The target is a bacterial HTH crp-type domain-containing protein, with the sequence: MKEERNIITMDGQGNIFLPSDIGATAMTEWEICELFGVIAPTVRAGIKALCKSGVLSVYDIKRIIRISDRYSAEVYNLETITALAFRIESFGAAKVRRALLERIIHGRKENSLIFLSLNVGSQAVISS

The starting design is a 68-residue minibinder, with the sequence: MDVDDETVRELAEFIGQLSASGQYYWDDDPETRGMTDEDVARDVLEEAADDPSLRILVRRARRVVAAQ

This is the structural model for those sequences.
């Protein structure tokens, strides 16, 4: 049974597509390589360094999932991908960092606008 | 959308590298038992038409082999 997962992708123009359920993000090493535009040794070195520093736990960064009817692959979770994006220096990593930060900043703003239209309270925050 | 032998060989080589490192593998069941890397590659290419993550795998295989 194929496990549902989301991946982060970049089109040929550099636009990042973050899934709506970003918490379900799980990506293989080659998917990360394509996203960041780096070779596999760069990804592996980044993961190793992040684990050595204690930013990531070597026991929690990856798992094996069924990615198609017959095939399984090792995937990395969102925390690992995010940590790599802020460590790796590449065009794709920079685009991913910006997209992730924008989602954090403007995702809350989107919810705040809905909140204001339904209810007025001391917690309403609009831009900055 | 021609699937040519070169694409199959490129994907098979890359899948073989992934399999050897434990990053990609298939279940040991009657339908997959005895499949070569090229057999797996052909199966993946057929499935990739409808699966964006498998299209990424195919694209990556081409880039890795072209860089050699």
């Amino acid at each position: 049974m194929k496990e549902e997962r989301n991946i982060i992708t970049m089109d040929g123009q550099g636009n990042i597509f973050l899934p709506s359920d970003i918490g379900a993000t799980a990506m293989t090493e080659w998917e990360i390589c394509e996203l960041f535009g780096v070779i596999a040794p760069t990804v592996r070195a980044g993961i190793k360094a992040l684990c050595k520093s204690g930013v990531l736990s070597v026991y929690d960064i990856k798992r094996i999932i069924r990615i198609s009817d017959r095939y399984s692959a090792e995937v990395y979770n969102l925390e690992t991908i995010t940590a790599l994006a802020f460590r790796i220096e590449s065009f794709g990593a920079a685009k991913v960092r910006r997209a992730l930060l924008e989602r954090i900043i403007h995702g809350r703003k989107e919810n705040s606008l809905i909140f204001l239209s339904l209810n007025v309270g001391s917690q309403a925050v609009i831009s900055s | 959308m021609d699937v040519d032998d070169e694409t199959v060989r490129e994907l098979a080589e890359f899948i073989g590298q992934l399999s050897a490192s434990g990053q990609y593998y298939w279940d040991d069941d009657p339908e997959t038992r005895g499949m070569t890397d090229e057999d797996v590659a052909r199966d993946v290419l057929e499935e990739a038409a409808d699966d964006p993550s498998l299209r990424i795998l195919v694209r990556r295989a081409r880039r890795v082999v072209a860089a050699q």

The site has a helical side and a strand side. On the first, target W30 meets binder F14, L18, Y24, L57 and R60, while target E34 pairs with arginines from the binder's third helix. On the second, the binder's strand forms backbone hydrogen bonding with target S72, and neighbouring target Y71 lies against that strand and the binder's second helix. Around the edge, target K2, R66 and R70 form salt bridges with acidic binder residues.

All structures and binding effects here are predicted by a model, and none is an experimental result. Each mutant is made from, and compared with, the best design so far, called the template.

The first mutant combines D27->S and R63->K, and by the model it is about as likely to bind as the start. In the loop after the binder's strand, serine gives up the salt bridge to target R66 but hydrogen bonds to the backbone of target R70 and Y71. In the third helix, lysine keeps the salt bridge to target E34. The loop's losses and gains may balance, although neither change is tested alone. The template stays as it is.

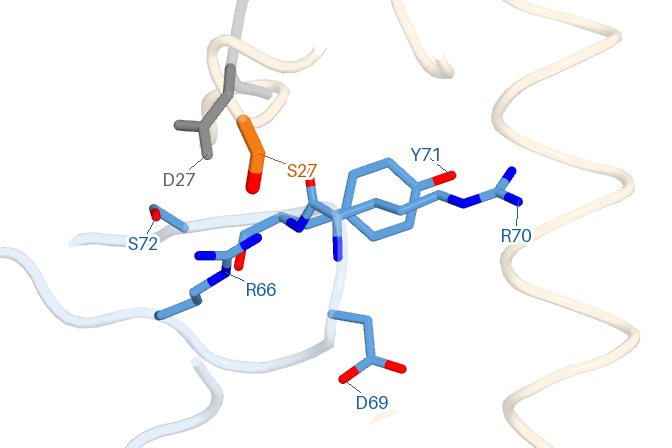
D27->S beside target R66, R70 and Y71, with the old side chain in gray, the new one in orange and target residues in blue. Each close-up shows one of several predicted models, with close polar atoms joined by dashes; the description keeps to bonds found in a majority of the models.

R60->H, in the third helix, makes binding more likely by the model. Arginine lies against target W30, C33 and E34, forms a salt bridge with E34 and reaches the backbone of target V38. Histidine keeps the packing and hydrogen bonds to E34, without the salt bridge or the V38 bond. A compact polar ring may suit this spot better than a long, flexible chain. H60 is carried forward.

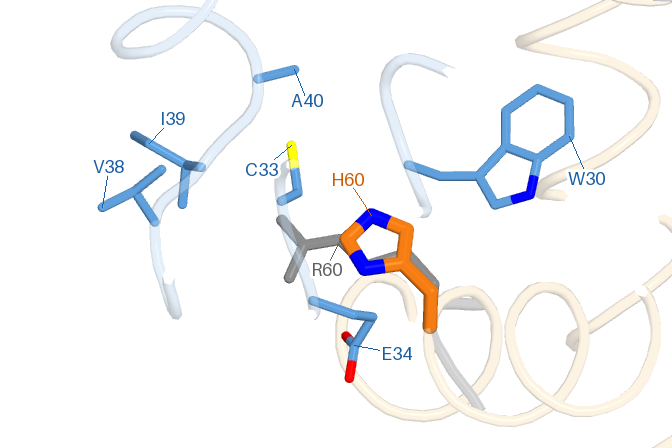
R60->H with target W30, C33, E34 and V38.

With V40->L in the second helix, the model again finds the design more likely to bind. The direct contact does not explain this, since valine rests against target Y71 and leucine only grazes it. Elsewhere, binder T32 gains a hydrogen bond to target R70, and binder E47 settles against target S68, near the like-charged D69. Leucine may act by adjusting how the helix sits. This mutant becomes the template.

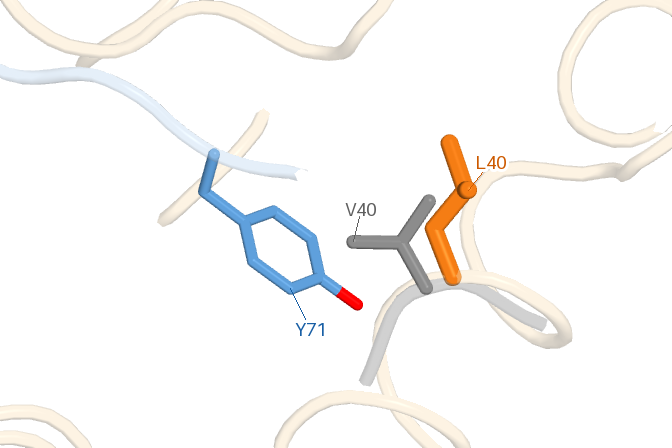
V40->L next to target Y71.

L57->V, in the third helix, leaves the design far less likely to bind, by the model. Both side chains touch target W30, while binder D27 gains a hydrogen bond to target S72 and binder T32 loses its bond to target R70. Valine is shorter and branches close to the backbone, so it may cover the tryptophan less well and be less comfortable in a helix. L57 stays.

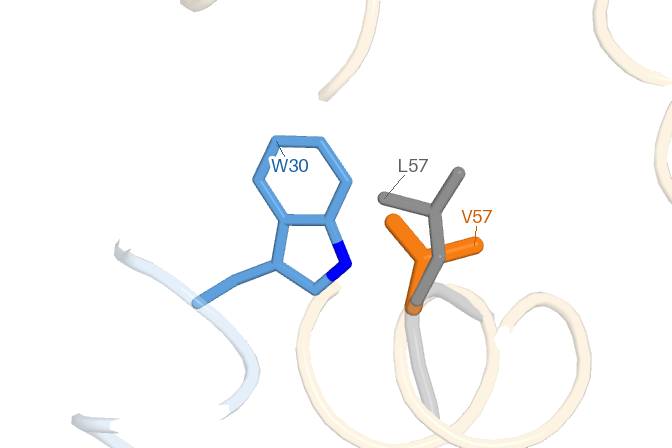
L57->V next to target W30.

The model rates I56->F, one position earlier, as far less likely to bind. Isoleucine fits against target E31 and E34, whose side chains offer nonpolar carbons below their charged tips. The mutant cannot be placed reliably on the target, so its contacts are unknown. A rigid phenyl ring may simply be too large for the space, and the template keeps I56.

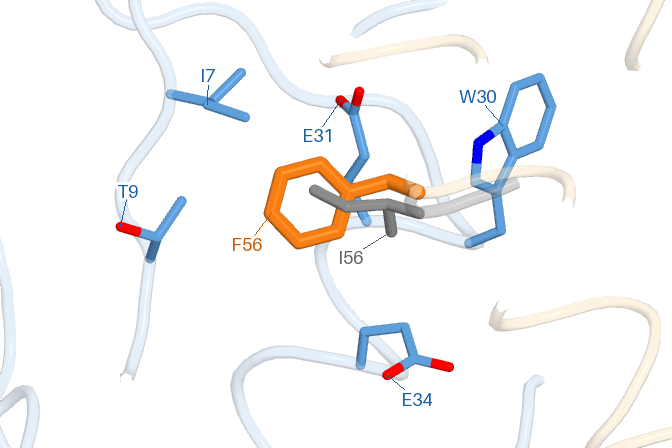
I56->F with target I7, T9, W30, E31 and E34.

Q23->M changes the loop leading into the binder's strand, and predicted binding becomes far less likely. In the template, Q23 makes a main-chain hydrogen bond with target E74. Methionine lacks that bond and lies against target W30 and Y71 instead. One reading is that the oily side chain draws the loop toward the aromatic residues and out of its backbone pairing. The change is dropped.

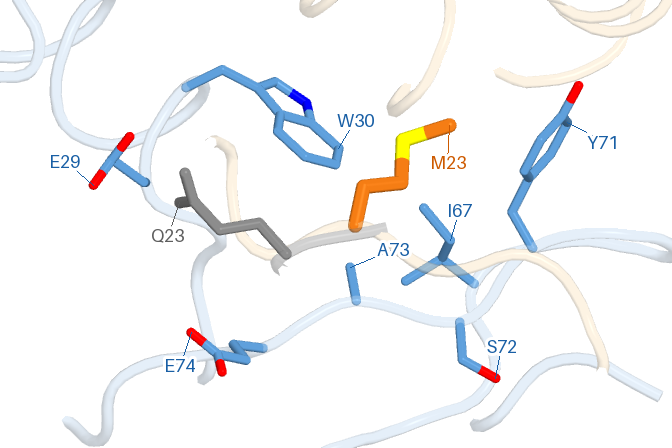
Q23->M among target E29, W30, Y71 and E74.

A mutant with V44->W in the second helix is far less likely to bind, according to the model. Valine sits directly against target Y71, and the tryptophan version yields no trustworthy complex. The binder's strand also closes around that tyrosine, so there is probably little room for an indole. V44 is retained.

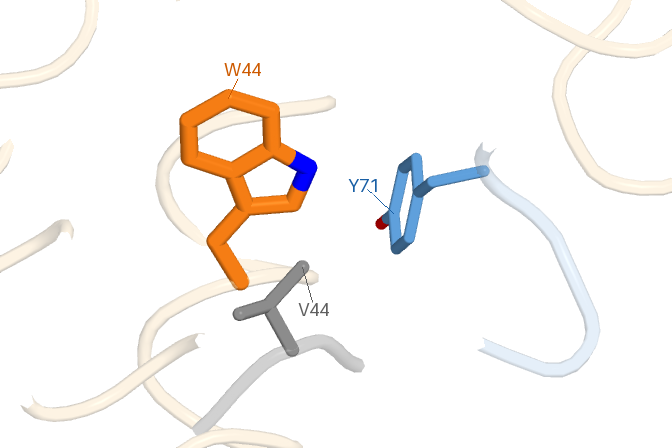
V44->W next to target Y71.

Y25->H and H60->K together make the design far less likely to bind, by the model. In the template, strand residue Y25 touches target I64 and S72 and pairs with the S72 backbone, while H60 lies against target W30, C33 and E34. The mutant has no dependable bound structure. Histidine could cover I64 less well, or lysine could miss the fit of the ring at position 60, but the effects cannot be separated. Neither change is kept.

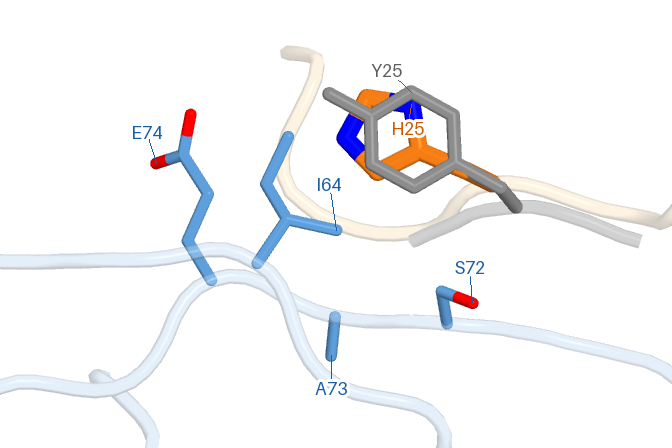
Y25->H with target I64, S72, A73 and E74.

For Y25->R with W26->P, both in the strand, the model also finds binding far less likely. These changes replace the aromatic side chains that meet target I64 and Y71, and the mutant's position on the target is uncertain. Proline has no amide hydrogen and restricts the backbone, so it may distort the strand, though the arginine could contribute as well. The template is unchanged.

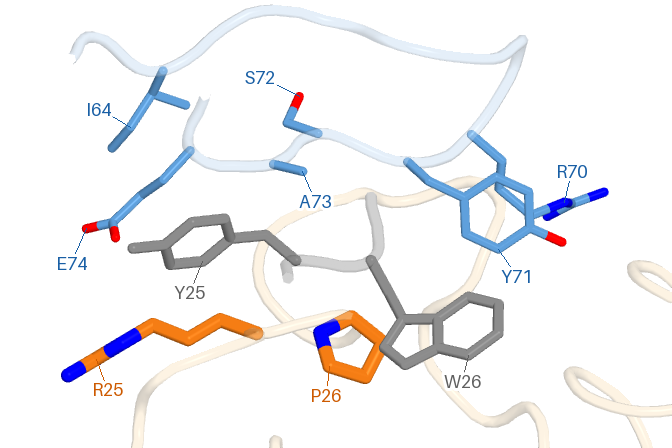
Y25->R and W26->P laid onto the template's pose, with target I64, R70, Y71 and S72.

F14->V, in the first helix, is less likely to bind by the model. Phenylalanine only brushes target W30 in this template, and valine makes no lasting contact with the target. Other contacts shift, with binder E47 leaving target S68 for a salt bridge with target R70. That suggests the large ring matters partly for holding the binder's own helices in place. F14 remains.

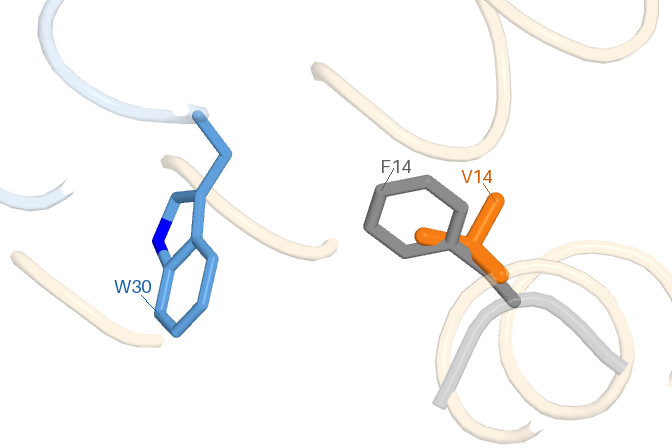
F14->V near target W30.

H60->F makes the design far less likely to bind in the model's estimate. Histidine combines packing against target W30 with a hydrogen bond to target E34, and no reliable arrangement emerges for its replacement. Phenylalanine is larger and its side chain cannot donate that bond, so a ring alone seems insufficient beside the glutamate. The template keeps H60.

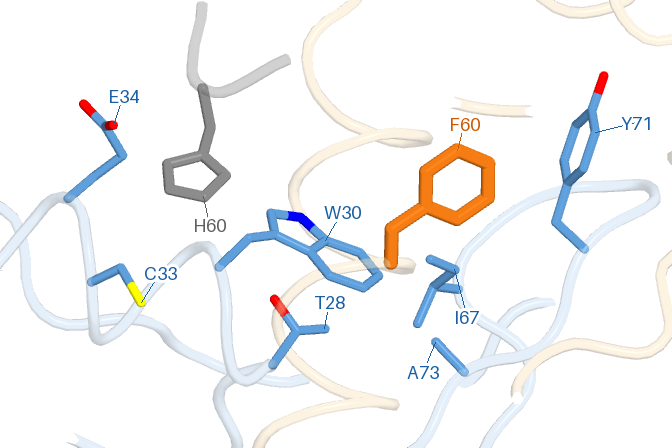
H60->F laid onto the template's pose, with target W30, C33 and E34.

Y24->L and W26->L, both in the strand, give a mutant that the model considers far more likely to bind. Y24 touches target W30, I67 and Y71, whereas L24 meets Y71 and A73. W26 touches target Y71, and L26 meets both R70 and Y71. Binder I15 now reaches target Y71 too, and binder Q23 hydrogen bonds to target E29, although binder H60 loses touch with target C33. The smaller side chains may let the binder close more snugly around the tyrosine. The credit belongs to the pair, and both enter the template.

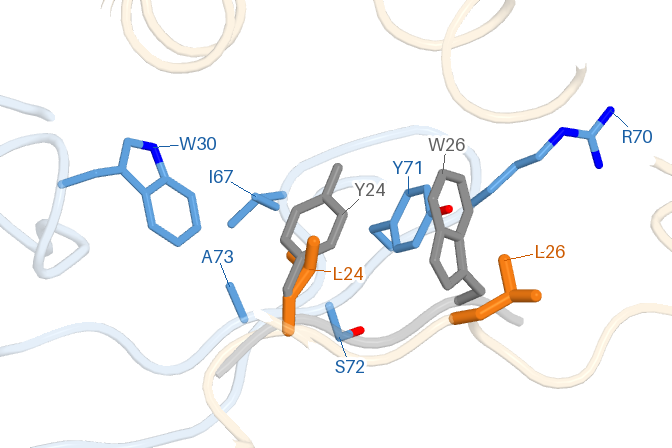
Y24->L and W26->L with target W30, I67, R70, Y71 and A73.

After D51->I, in the loop before the third helix, the design is less likely to bind by the model. Aspartate forms a salt bridge with target K2, which isoleucine trades for contact with target S68. Binder F14 and I15 also lose touch with target W30 and Y71, respectively. The added nonpolar contact apparently does not repay the lost charge pair and packing, and D51 stays.

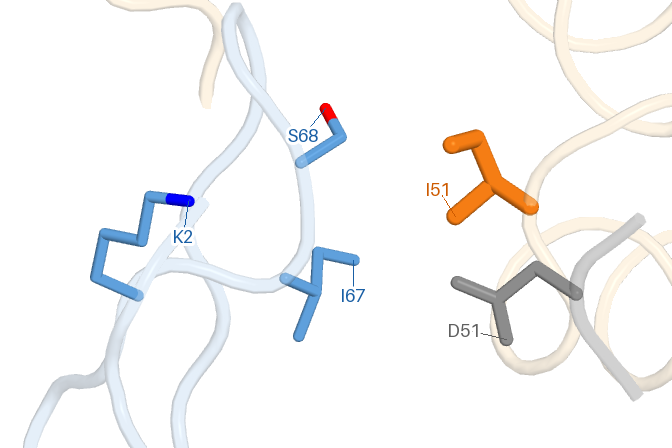
D51->I with target K2, I67 and S68.

The model judges S53->W, at the start of the third helix, far less likely to bind. Serine hydrogen bonds to target R5, while tryptophan lies across target R5 and E31 without that bond. Farther off, binder I15 and L24 come away from target Y71. The bulky ring may tilt the binder and loosen the centre of the interface. S53 is kept.

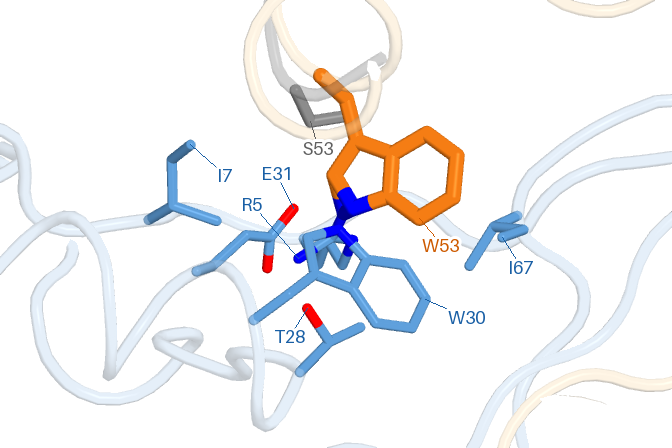
S53->W with target R5, I7, W30 and E31.

R63->T, near the end of the third helix, leaves the predicted likelihood of binding essentially unchanged. Arginine forms a salt bridge with target E34, which threonine hardly reaches. Binder R59 and H60 also engage that glutamate, which may make the bridge from position 63 dispensable. With no clear gain, the template retains R63.

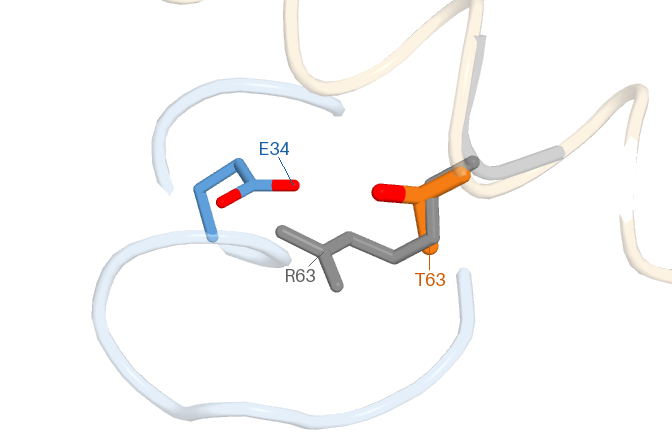
R63->T next to target E34.

E47->N, in the second helix, makes binding less likely according to the model. Glutamate sits near the like charge of target D69, but it also hydrogen bonds to that residue's backbone, touches target S68 and forms a salt bridge with target K2. Asparagine only rests against target R70. Relieving the repulsion seems to be worth less than the favorable contacts that go with it, and E47 remains.

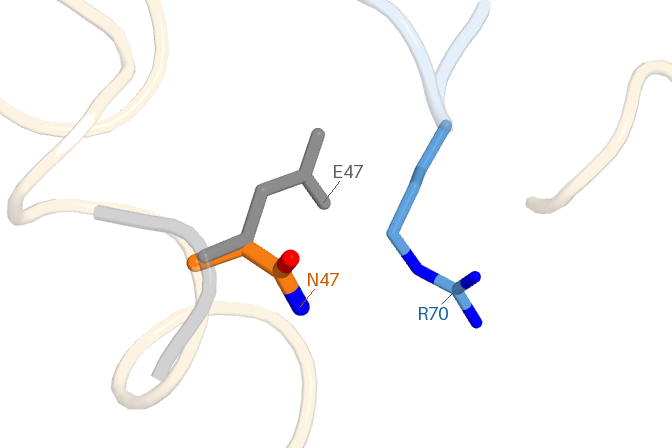
E47->N near target R70, with the template laid onto the mutant's pose.

Combining F14->M in the first helix with G22->Y in the following loop gives a design far less likely to bind, by the model. F14 rests against target W30, whereas methionine finds no consistent partner on the target. Position 22 only skims target E74 as either residue. Losing the phenyl ring may hurt, as F14->V suggests, and tyrosine may resist a loop shape that glycine allows, but their shares are unknown. Neither change is adopted.

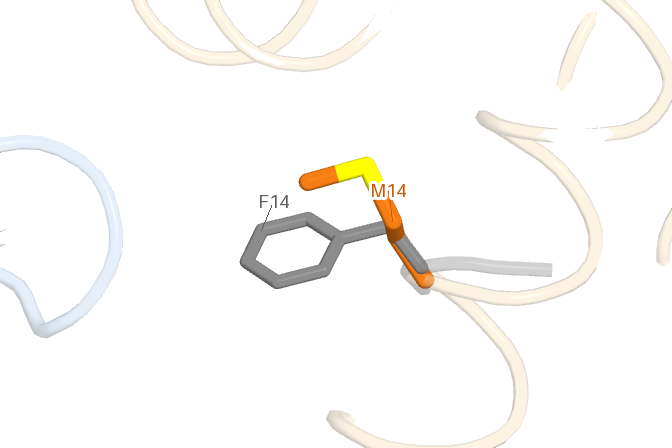
F14->M with the template laid onto the mutant's pose, and no target residue close enough to draw.

The best design overall carries Y24->L, W26->L, V40->L and R60->H. By the model it is far more likely to bind than the start, and its interface is predicted with confidence.

Its sequence is: MDVDDETVRELAEFIGQLSASGQLYLDDDPETRGMTDEDLARDVLEEAADDPSLRILVRHARRVVAAQ

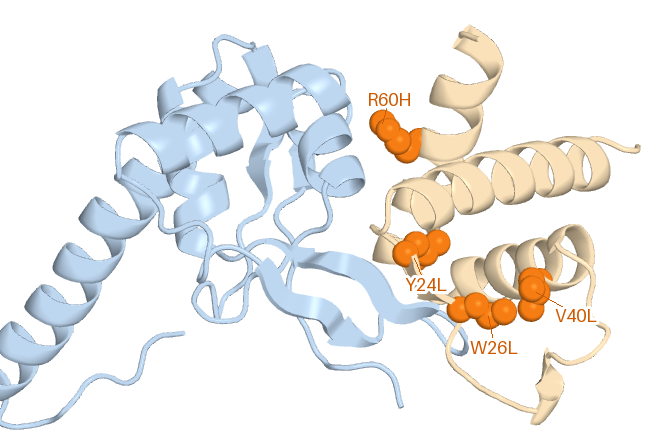
The whole final complex, with the target in pale blue, the binder in pale orange and side chains that differ from the start as orange spheres.

For this target, the predictions favor closely fitted nonpolar packing around W30 and Y71. Target W30 is covered by binder F14, L18 and L57, with the phenyl ring preferred at 14 and leucine over valine at 57. Target Y71 is enclosed by binder I15, V44 and the leucine pair at 24 and 26, while leucine at 40 appears to help indirectly. Binder Q23 and Y25 pair with the backbone of target E74 and S72, and no mutant that replaces either does well.

Around this core, the predictions favor matched polar groups. A small ring that can hydrogen bond suits binder position 60 beside target E34, acids at binder 47 and 51 face target K2, and a small polar residue at binder 53 meets target R5. Binder position 63 is tolerant, and 27 may be too. The changes to avoid are large aromatics at binder 44, 53 and 56, phenylalanine at 60, oily replacements at 23 and 51, and probably proline in the strand.